# Nanobody recognition of a bacterial YlxP-like protein

The target was a YlxP-like protein from bacteria, possibly a single domain of it. The site lay mainly on β-strands and their adjoining loops, with a helix contributing at one side.

Target sequence: MPVGLIEITMRLFGVKSLKEKRSLVRPILAKLRHDFNCAVIESDAQDSHDVFVLSAVTINTSSIEMGITLDNIFKTVEHESSLPCDVTRREIFS

Starting nanobody (VHH): QVQLVESGGGLVQPGGSLRLSCAASGSDFRVNLMGWYRQAPGEQRESVASMFRNGKTDYADSVKGRFTISRDNAKNTVALQMNSLKPEDTAVYYCHAFIKLRGRGYDYWGQGTQVTVSS

Here is the predicted structure of the unmutated complex.
Amino acid sequence: MPVGLIEITMRLFGVKSLKEKRSLVRPILAKLRHDFNCAVIESDAQDSHDVFVLSAVTINTSSIEMGITLDNIFKTVEHESSLPCDVTRREIFS
Amino acid sequence: QVQLVESGGGLVQPGGSLRLSCAASGSDFRVNLMGWYRQAPGEQRESVASMFRNGKTDYADSVKGRFTISRDNAKNTVALQMNSLKPEDTAVYYCHAFIKLRGRGYDYWGQGTQVTVSS
Repeated sequence: MPVGLIEITMRLFGVKSLKEKRSLVRPILAKLRHDFNCAVIESDAQDSHDVFVLSAVTINTSSIEMGITLDNIFKTVEHESSLPCDVTRREIFS
Repeated sequence: QVQLVESGGGLVQPGGSLRLSCAASGSDFRVNLMGWYRQAPGEQRESVASMFRNGKTDYADSVKGRFTISRDNAKNTVALQMNSLKPEDTAVYYCHAFIKLRGRGYDYWGQGTQVTVSS
């Protein structure tokens, strides 16, 4: 039974405070929790106005379907934010 | 221990070009994101351009088409080619990097380099 981990790093544009950052990123975290069978947190860079790092973990019955799910998590983040982002960690544990 | 070293600033006439360079020095780190910010007198620091390790870039609207960011991942360096410079580009330019050390990421800033566009 595969377990998947994805870490996504996002560049924040025009954000000037941690309060403003939270307003931008909280909807992204909520959407991932709603759309996917996953646990997701801000996992690094909590004190940065310039960078947001999230990590999500999920489970599946197939490694192929796990790969698709991790890719869809990234696409959702990219779509919801309209900000530059990259996958900075991706692991599938069988 | 991680240091960002900038170079390439100076005085140039409108329409001219400058190339900024920044190197991240230190040991045993991975640089996920590098870029430039700028700050004009009396203004807040603003993002100019950035580039992820995988080559994905972003630019401020005011510099799109005139500025090009590039990086050398092997040397942990980033460059900003600034063409068609305008007086409005006058600012101190700061190198920025997001660097993972022992599994945790931190923002690092250079000391800044002055760019002046004036007749």

Numbering is sequential along each chain and follows no antibody scheme. The target strands presented Thr9, Arg11, Val51 and Val53, and the loops Phe13 and Pro84. The site was also rich in acidic residues: Glu7, Asp44, Asp50, Glu78 and Asp86.

All structures, and every gain, loss or lack of change described here, were computed rather than measured. Each round modified the best design so far, termed the parent, and replacements were carried forward only where stated.

## The CDR3 and CDR2 contact surfaces

In round 1, G105A was predicted to be strongly deleterious. Gly105 in CDR3 had made a backbone hydrogen bond to target Asp44, and the variant could not be placed reliably on the target. The loop may need a conformation, or a closeness of approach, that only glycine allows.

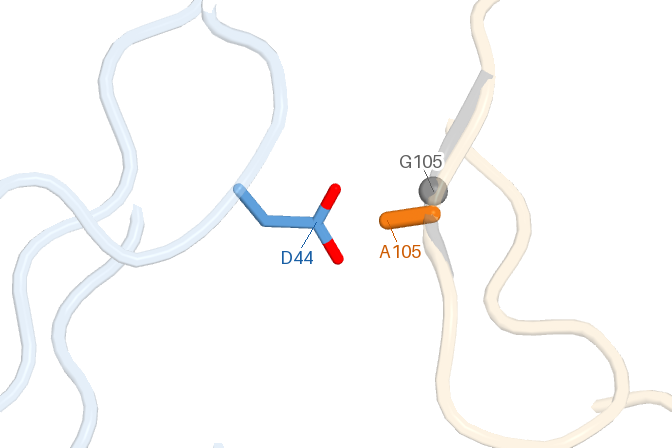
G105A beside target Asp44, with the old residue gray, the new one orange and target residues blue, as in all close-ups. The close-ups each come from a single predicted structure, whose polar contacts are dashed; the description keeps to bonds found in a majority of the models.

S50V+F52N, in round 2, scored far below the parent and gave no dependable complex. In CDR2, Ser50 had hydrogen-bonded to target Arg11, while Phe52 covered the target segments Thr9–Arg11 and Pro84–Asp86. Loss of the hydroxyl, the aromatic surface or both could have been responsible.

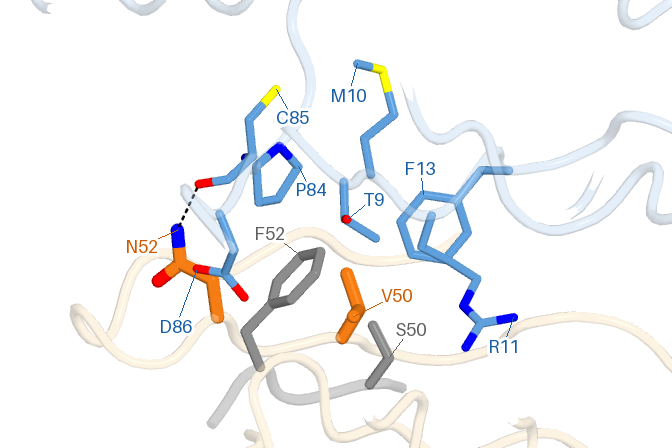
S50V+F52N with target Thr9–Arg11, Phe13 and Pro84–Asp86.

With K100P in round 3, predicted affinity decreased sharply and the binding mode became uncertain. Lys100 in CDR3 had formed a salt bridge with target Glu7. Proline removes that charge and also restricts the backbone, which may have distorted the loop.

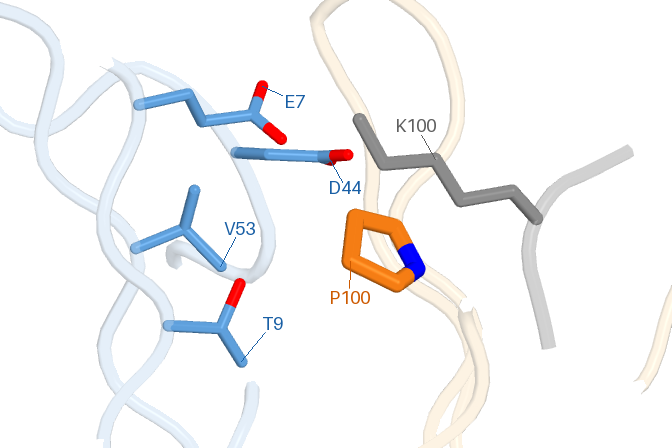
K100P superimposed on the parent's pose, with target Glu7, Thr9, Asp44 and Val53.

The round 4 variant, S50R+F52E, was predicted to bind much more weakly, and no reliable arrangement emerged. It again removed the binder's Ser50 hydroxyl and Phe52 ring. In the parent's geometry it would also have put arginine near target Arg11 and glutamate near target Asp86, so repulsion plausibly contributed.

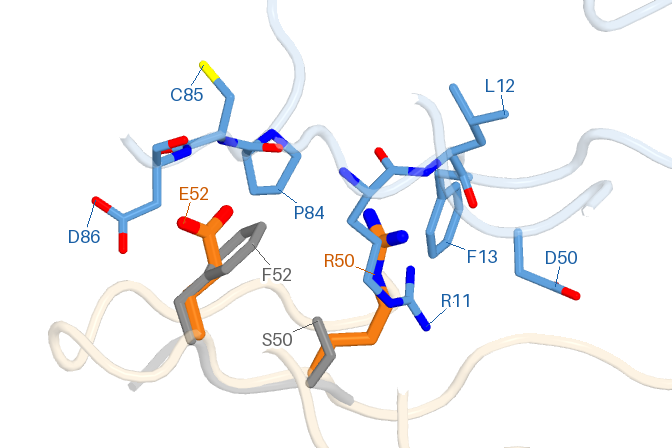
S50R+F52E superimposed on the parent's pose, with target residues including Arg11, Pro84 and Asp86.

## CDR2 along target Pro84–Val87, and the neighboring strands

In round 5, D58W was predicted to be beneficial and was retained. Asp58 in CDR2 had formed a salt bridge with target Arg11 and touched Pro84, whereas tryptophan lay against both Pro84 and Phe13. Covering these nonpolar residues apparently outweighed the lost ion pair.

Elsewhere, binder His96 gained a hydrogen bond to target Arg11, Lys100 a salt bridge to target Asp44, and Lys56 contact with target Asp86. Binder Ser47 lost its hydrogen bond to target Arg11, and binder Ser50 and Phe52 each lost some packing.

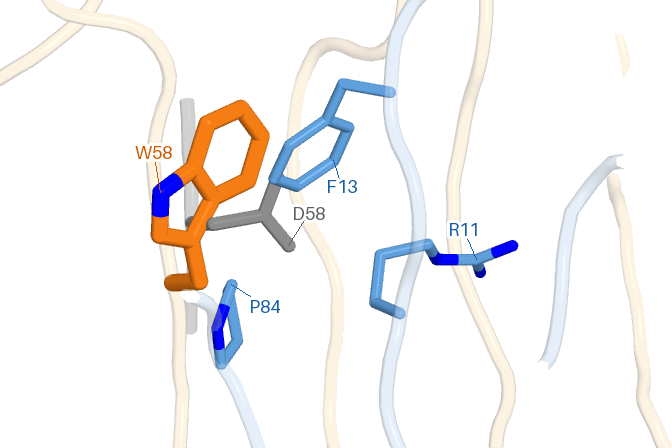
D58W with target Arg11, Phe13 and Pro84.

N54R+K56R, in round 6, greatly increased predicted affinity and became the parent. At CDR2 position 54, a hydrogen bond to target Asp86 became a salt bridge, and the longer side chain rested against Asp86 and Val87. Binder Arg56 reproduced the lysine's contacts with the target: a salt bridge to Glu78, a hydrogen bond to the Cys85 backbone and packing against Asp86. The new contacts thus arose at position 54, although this round alone could not apportion the gain.

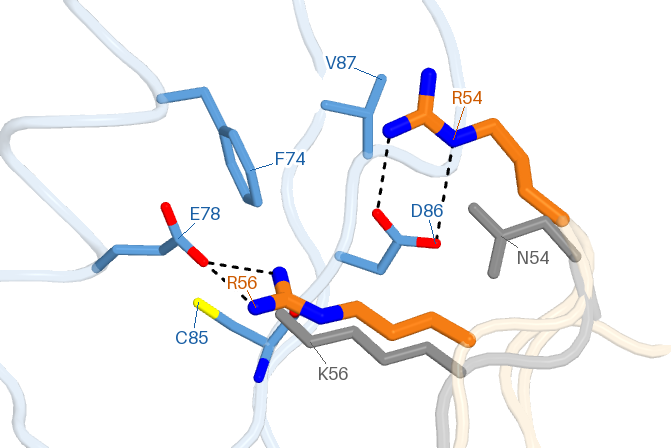
N54R+K56R with target Phe74, Glu78 and Cys85–Val87.

The calculation strongly disfavored G35Y+F98R in round 7 and yielded no credible complex. Gly35 in CDR1 had only grazed target Arg11, while Phe98 in CDR3 sat on target Ala45, Val51 and Val53. Tyrosine may have been too bulky, or arginine ill suited to that nonpolar patch.

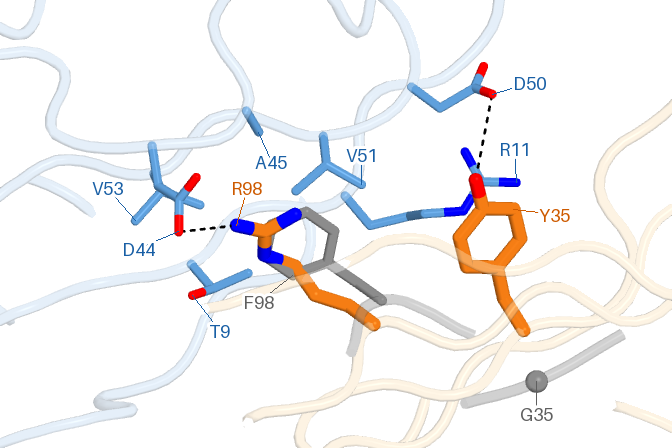
G35Y+F98R with target residues including Arg11, Ala45, Val51 and Val53.

In round 8, R56Q scored below the parent. Glutamine stayed against target Asp86 but lost the salt bridge to Glu78 and the hydrogen bond to the Cys85 backbone, suggesting that this position needs a long, positively charged side chain.

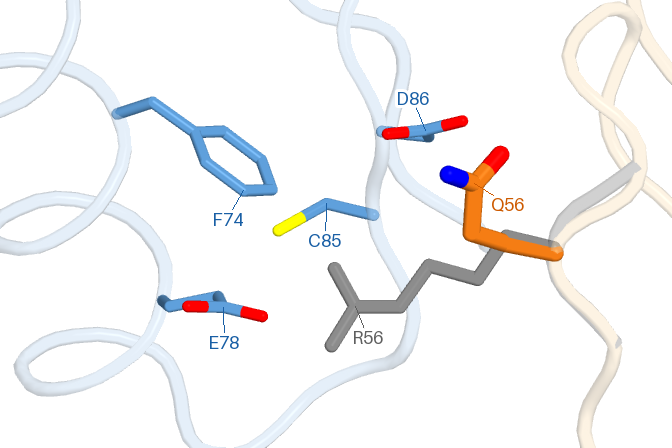
R56Q with target Phe74, Glu78, Cys85 and Asp86.

The reversion R54N, in round 9, decreased predicted affinity. Asparagine made only marginal contact with target Asp86 and Val87, and the salt bridge disappeared. This single replacement supported a contribution from binder Arg54 to the gain in round 6.

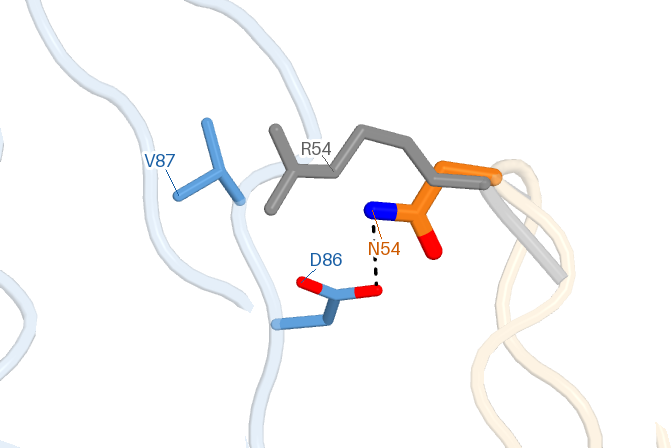
R54N with target Asp86 and Val87.

## The CDR3 periphery and the target strand at Thr9

R104Y was predicted to be neutral in round 10. Both side chains at this CDR3 position merely brushed target Asp44, consistent with a peripheral location where the charge mattered little.

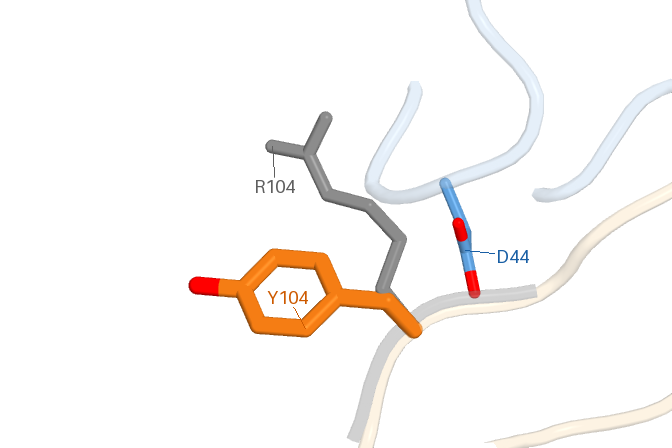
R104Y with target Asp44.

In round 11, F52W+D107E was predicted to bind more tightly, and both replacements were kept. Binder Trp52 preserved the phenylalanine's packing against target Thr9 and Pro84–Asp86, reached Arg11, and added a hydrogen bond to the Thr9 backbone, which an indole NH can donate and a phenyl ring cannot. In CDR3, Glu107 behaved like the aspartate, hydrogen-bonding to target Ser48 while remaining near the like-charged target Asp50.

Binder Leu33 also gained contact with target Thr9, and Phe98 with target Asp44. The contacts suggested a role for the tryptophan, but neither replacement was tested alone.

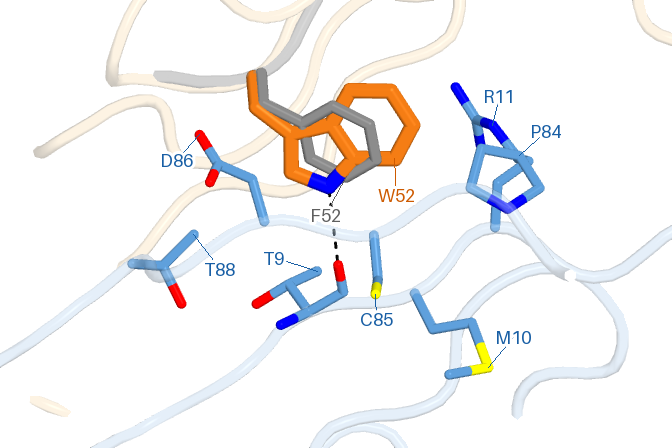
F52W with target Thr9–Arg11, Pro84–Asp86 and Thr88.

## CDR1 together with CDR2 and CDR3

R30Y+R54I, in round 12, scored far below the parent and had no well-defined binding mode. Arg30 in CDR1 had lain at the fringe of target Glu7 and Thr88, whereas binder Arg54 had paired with target Asp86. Losing that pair probably mattered, though harm from the tyrosine could not be excluded.

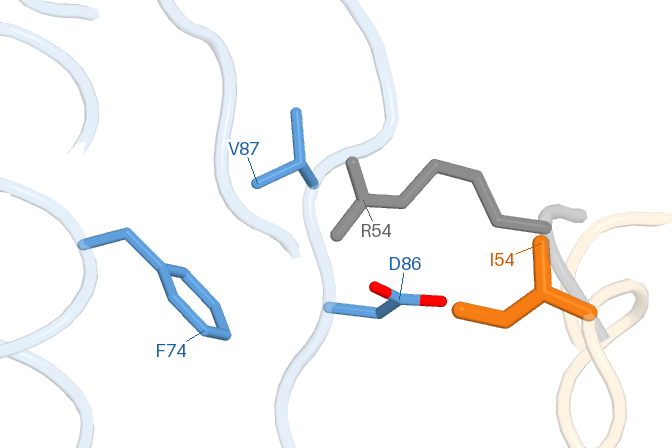
R54I with target Phe74, Asp86 and Val87.

In round 13, L33A+R56Y caused a large decrease in predicted affinity and left the nanobody's placement unresolved. Leu33 in CDR1 had rested on target Thr9 and Arg11, which alanine may be too short to reach. Tyrosine, being uncharged, could not replace the salt bridge from binder Arg56 to target Glu78.

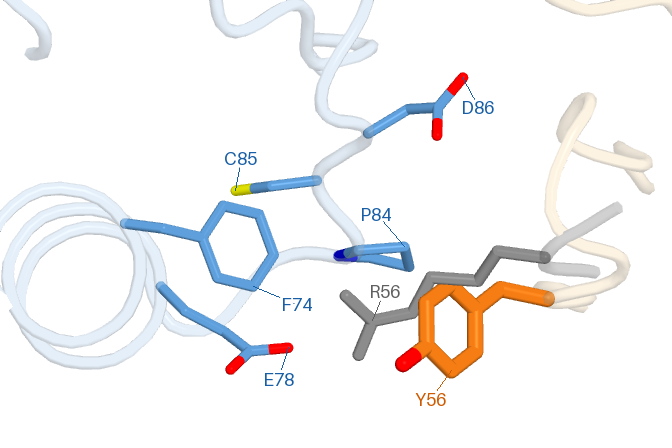
R56Y with target Phe74, Glu78 and Pro84–Asp86.

R30G+F98L scored about level with the parent in round 14. Binder position 30 gave up its faint contacts with target Glu7 and Thr88. Leu98 only skimmed target Thr9 and the Ala45, Val51 and Val53 patch that phenylalanine had covered. The looser packing did not explain the unchanged result, but a smaller nonpolar residue appeared tolerable in this combination.

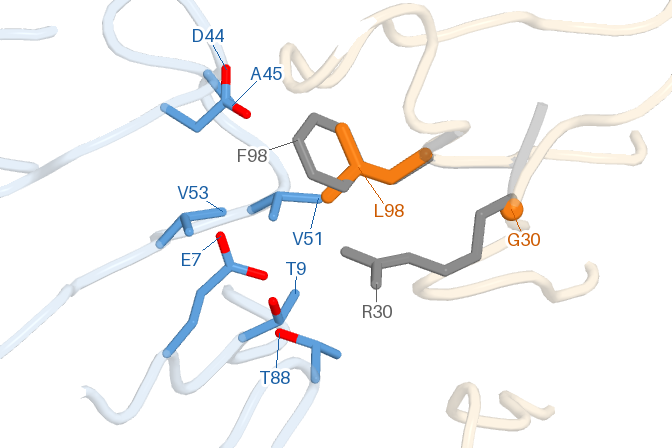
R30G+F98L with target residues including Glu7, Ala45, Val51, Val53 and Thr88.

The round 15 variant, R30F+R54T, was predicted to bind more weakly. Binder Phe30 made no persistent contact, and Leu33 lost contact with target Thr9. Binder Thr54 still touched target Asp86 and hydrogen-bonded to it, but a neutral hydroxyl was probably a poor substitute for arginine's charge.

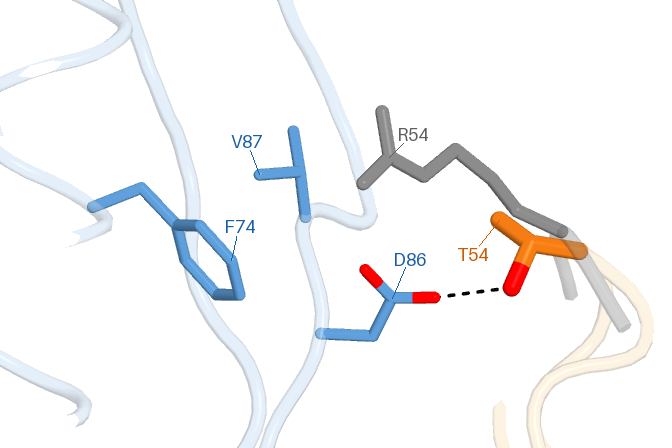
R54T with target Phe74, Asp86 and Val87.

## Around target Asp86 and Arg11

R54V+R104W was strongly disfavored in round 16. Binder Val54 lost the salt bridge and scarcely reached target Asp86. Trp104 remained peripheral, near target Ser43 and Asp44, and binder Phe98 gained contact with target Thr9. The direction matched the other losses of Arg54, but the contacts did not account for the size of the decrease.

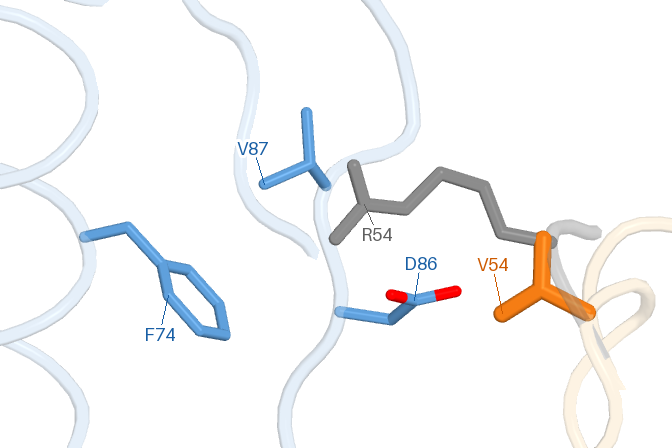
R54V with target Phe74, Asp86 and Val87.

Round 17 repeated R54N, now in the parent carrying F52W+D107E, and it was again predicted to be deleterious. Only glancing contacts with target Asp86 and Val87 replaced the salt bridge and packing, so the preference for arginine held in both backgrounds.

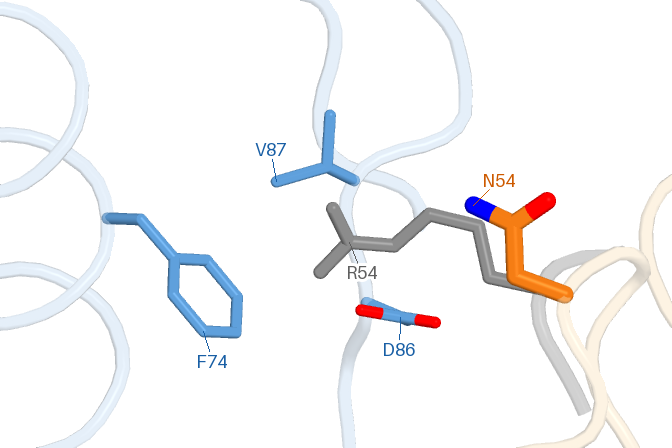
R54N with target Phe74, Asp86 and Val87.

With S50V+H96S in round 18, predicted affinity decreased. Ser50 in CDR2 and His96 in CDR3 had each hydrogen-bonded to target Arg11. Valine instead leaned on target Phe13, and Ser96 made no lasting contact. Binder Tyr37 also lost its hydrogen bond to target Asp50, and Phe98 its contact with target Asp44. The new nonpolar contact seemingly did not compensate for the disrupted polar network.

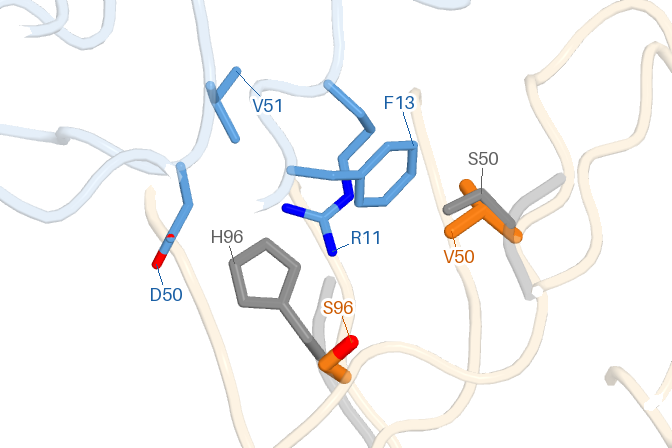
S50V+H96S with target Arg11, Phe13, Asp50 and Val51.

## The interface as a whole

The best design came from round 11 and carried F52W+N54R+K56R+D58W+D107E. It was predicted to bind much more tightly than the starting nanobody, and its interface was modelled with confidence.

Final nanobody: QVQLVESGGGLVQPGGSLRLSCAASGSDFRVNLMGWYRQAPGEQRESVASMWRRGRTWYADSVKGRFTISRDNAKNTVALQMNSLKPEDTAVYYCHAFIKLRGRGYEYWGQGTQVTVSS

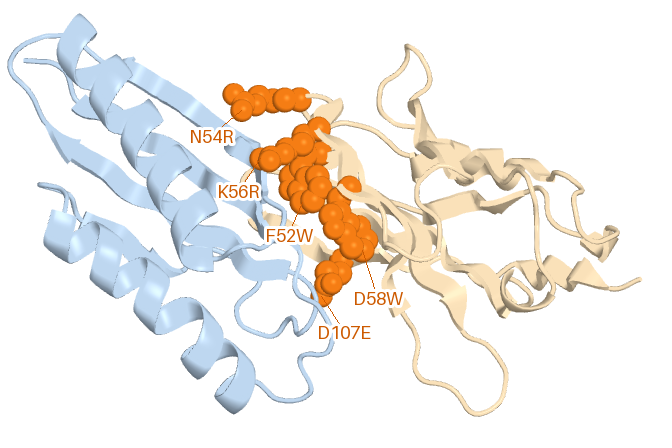
The final complex, with the target pale blue, the nanobody pale orange and side chains that differ from the start as orange spheres.

The predictions favored a CDR2 that combined large aromatic and long cationic side chains. Binder Trp52 lay across target Thr9, Arg11 and Pro84–Asp86, and Trp58 against target Phe13 and Pro84, while Arg54 and Arg56 paired with target Asp86 and Glu78, respectively. Around target Arg11, the favored design kept hydrogen-bonding residues (binder Tyr37, Ser50 and His96) alongside nonpolar Leu33. In CDR3, it kept a nonpolar residue at 98 over the target's valine patch, Lys100 beside target Glu7 and Asp44, and glycine at 105. Binder positions 30 and 104 made little contact and tolerated some change.

The calculations disfavored uncharged residues at binder positions 54 and 56, proline at 100 and alanine at 105. On the less direct evidence of paired replacements, they also disfavored losing the aromatic ring at 52, removing the polar partners of target Arg11, shortening residue 33, and combining bulk at 35 with charge at 98.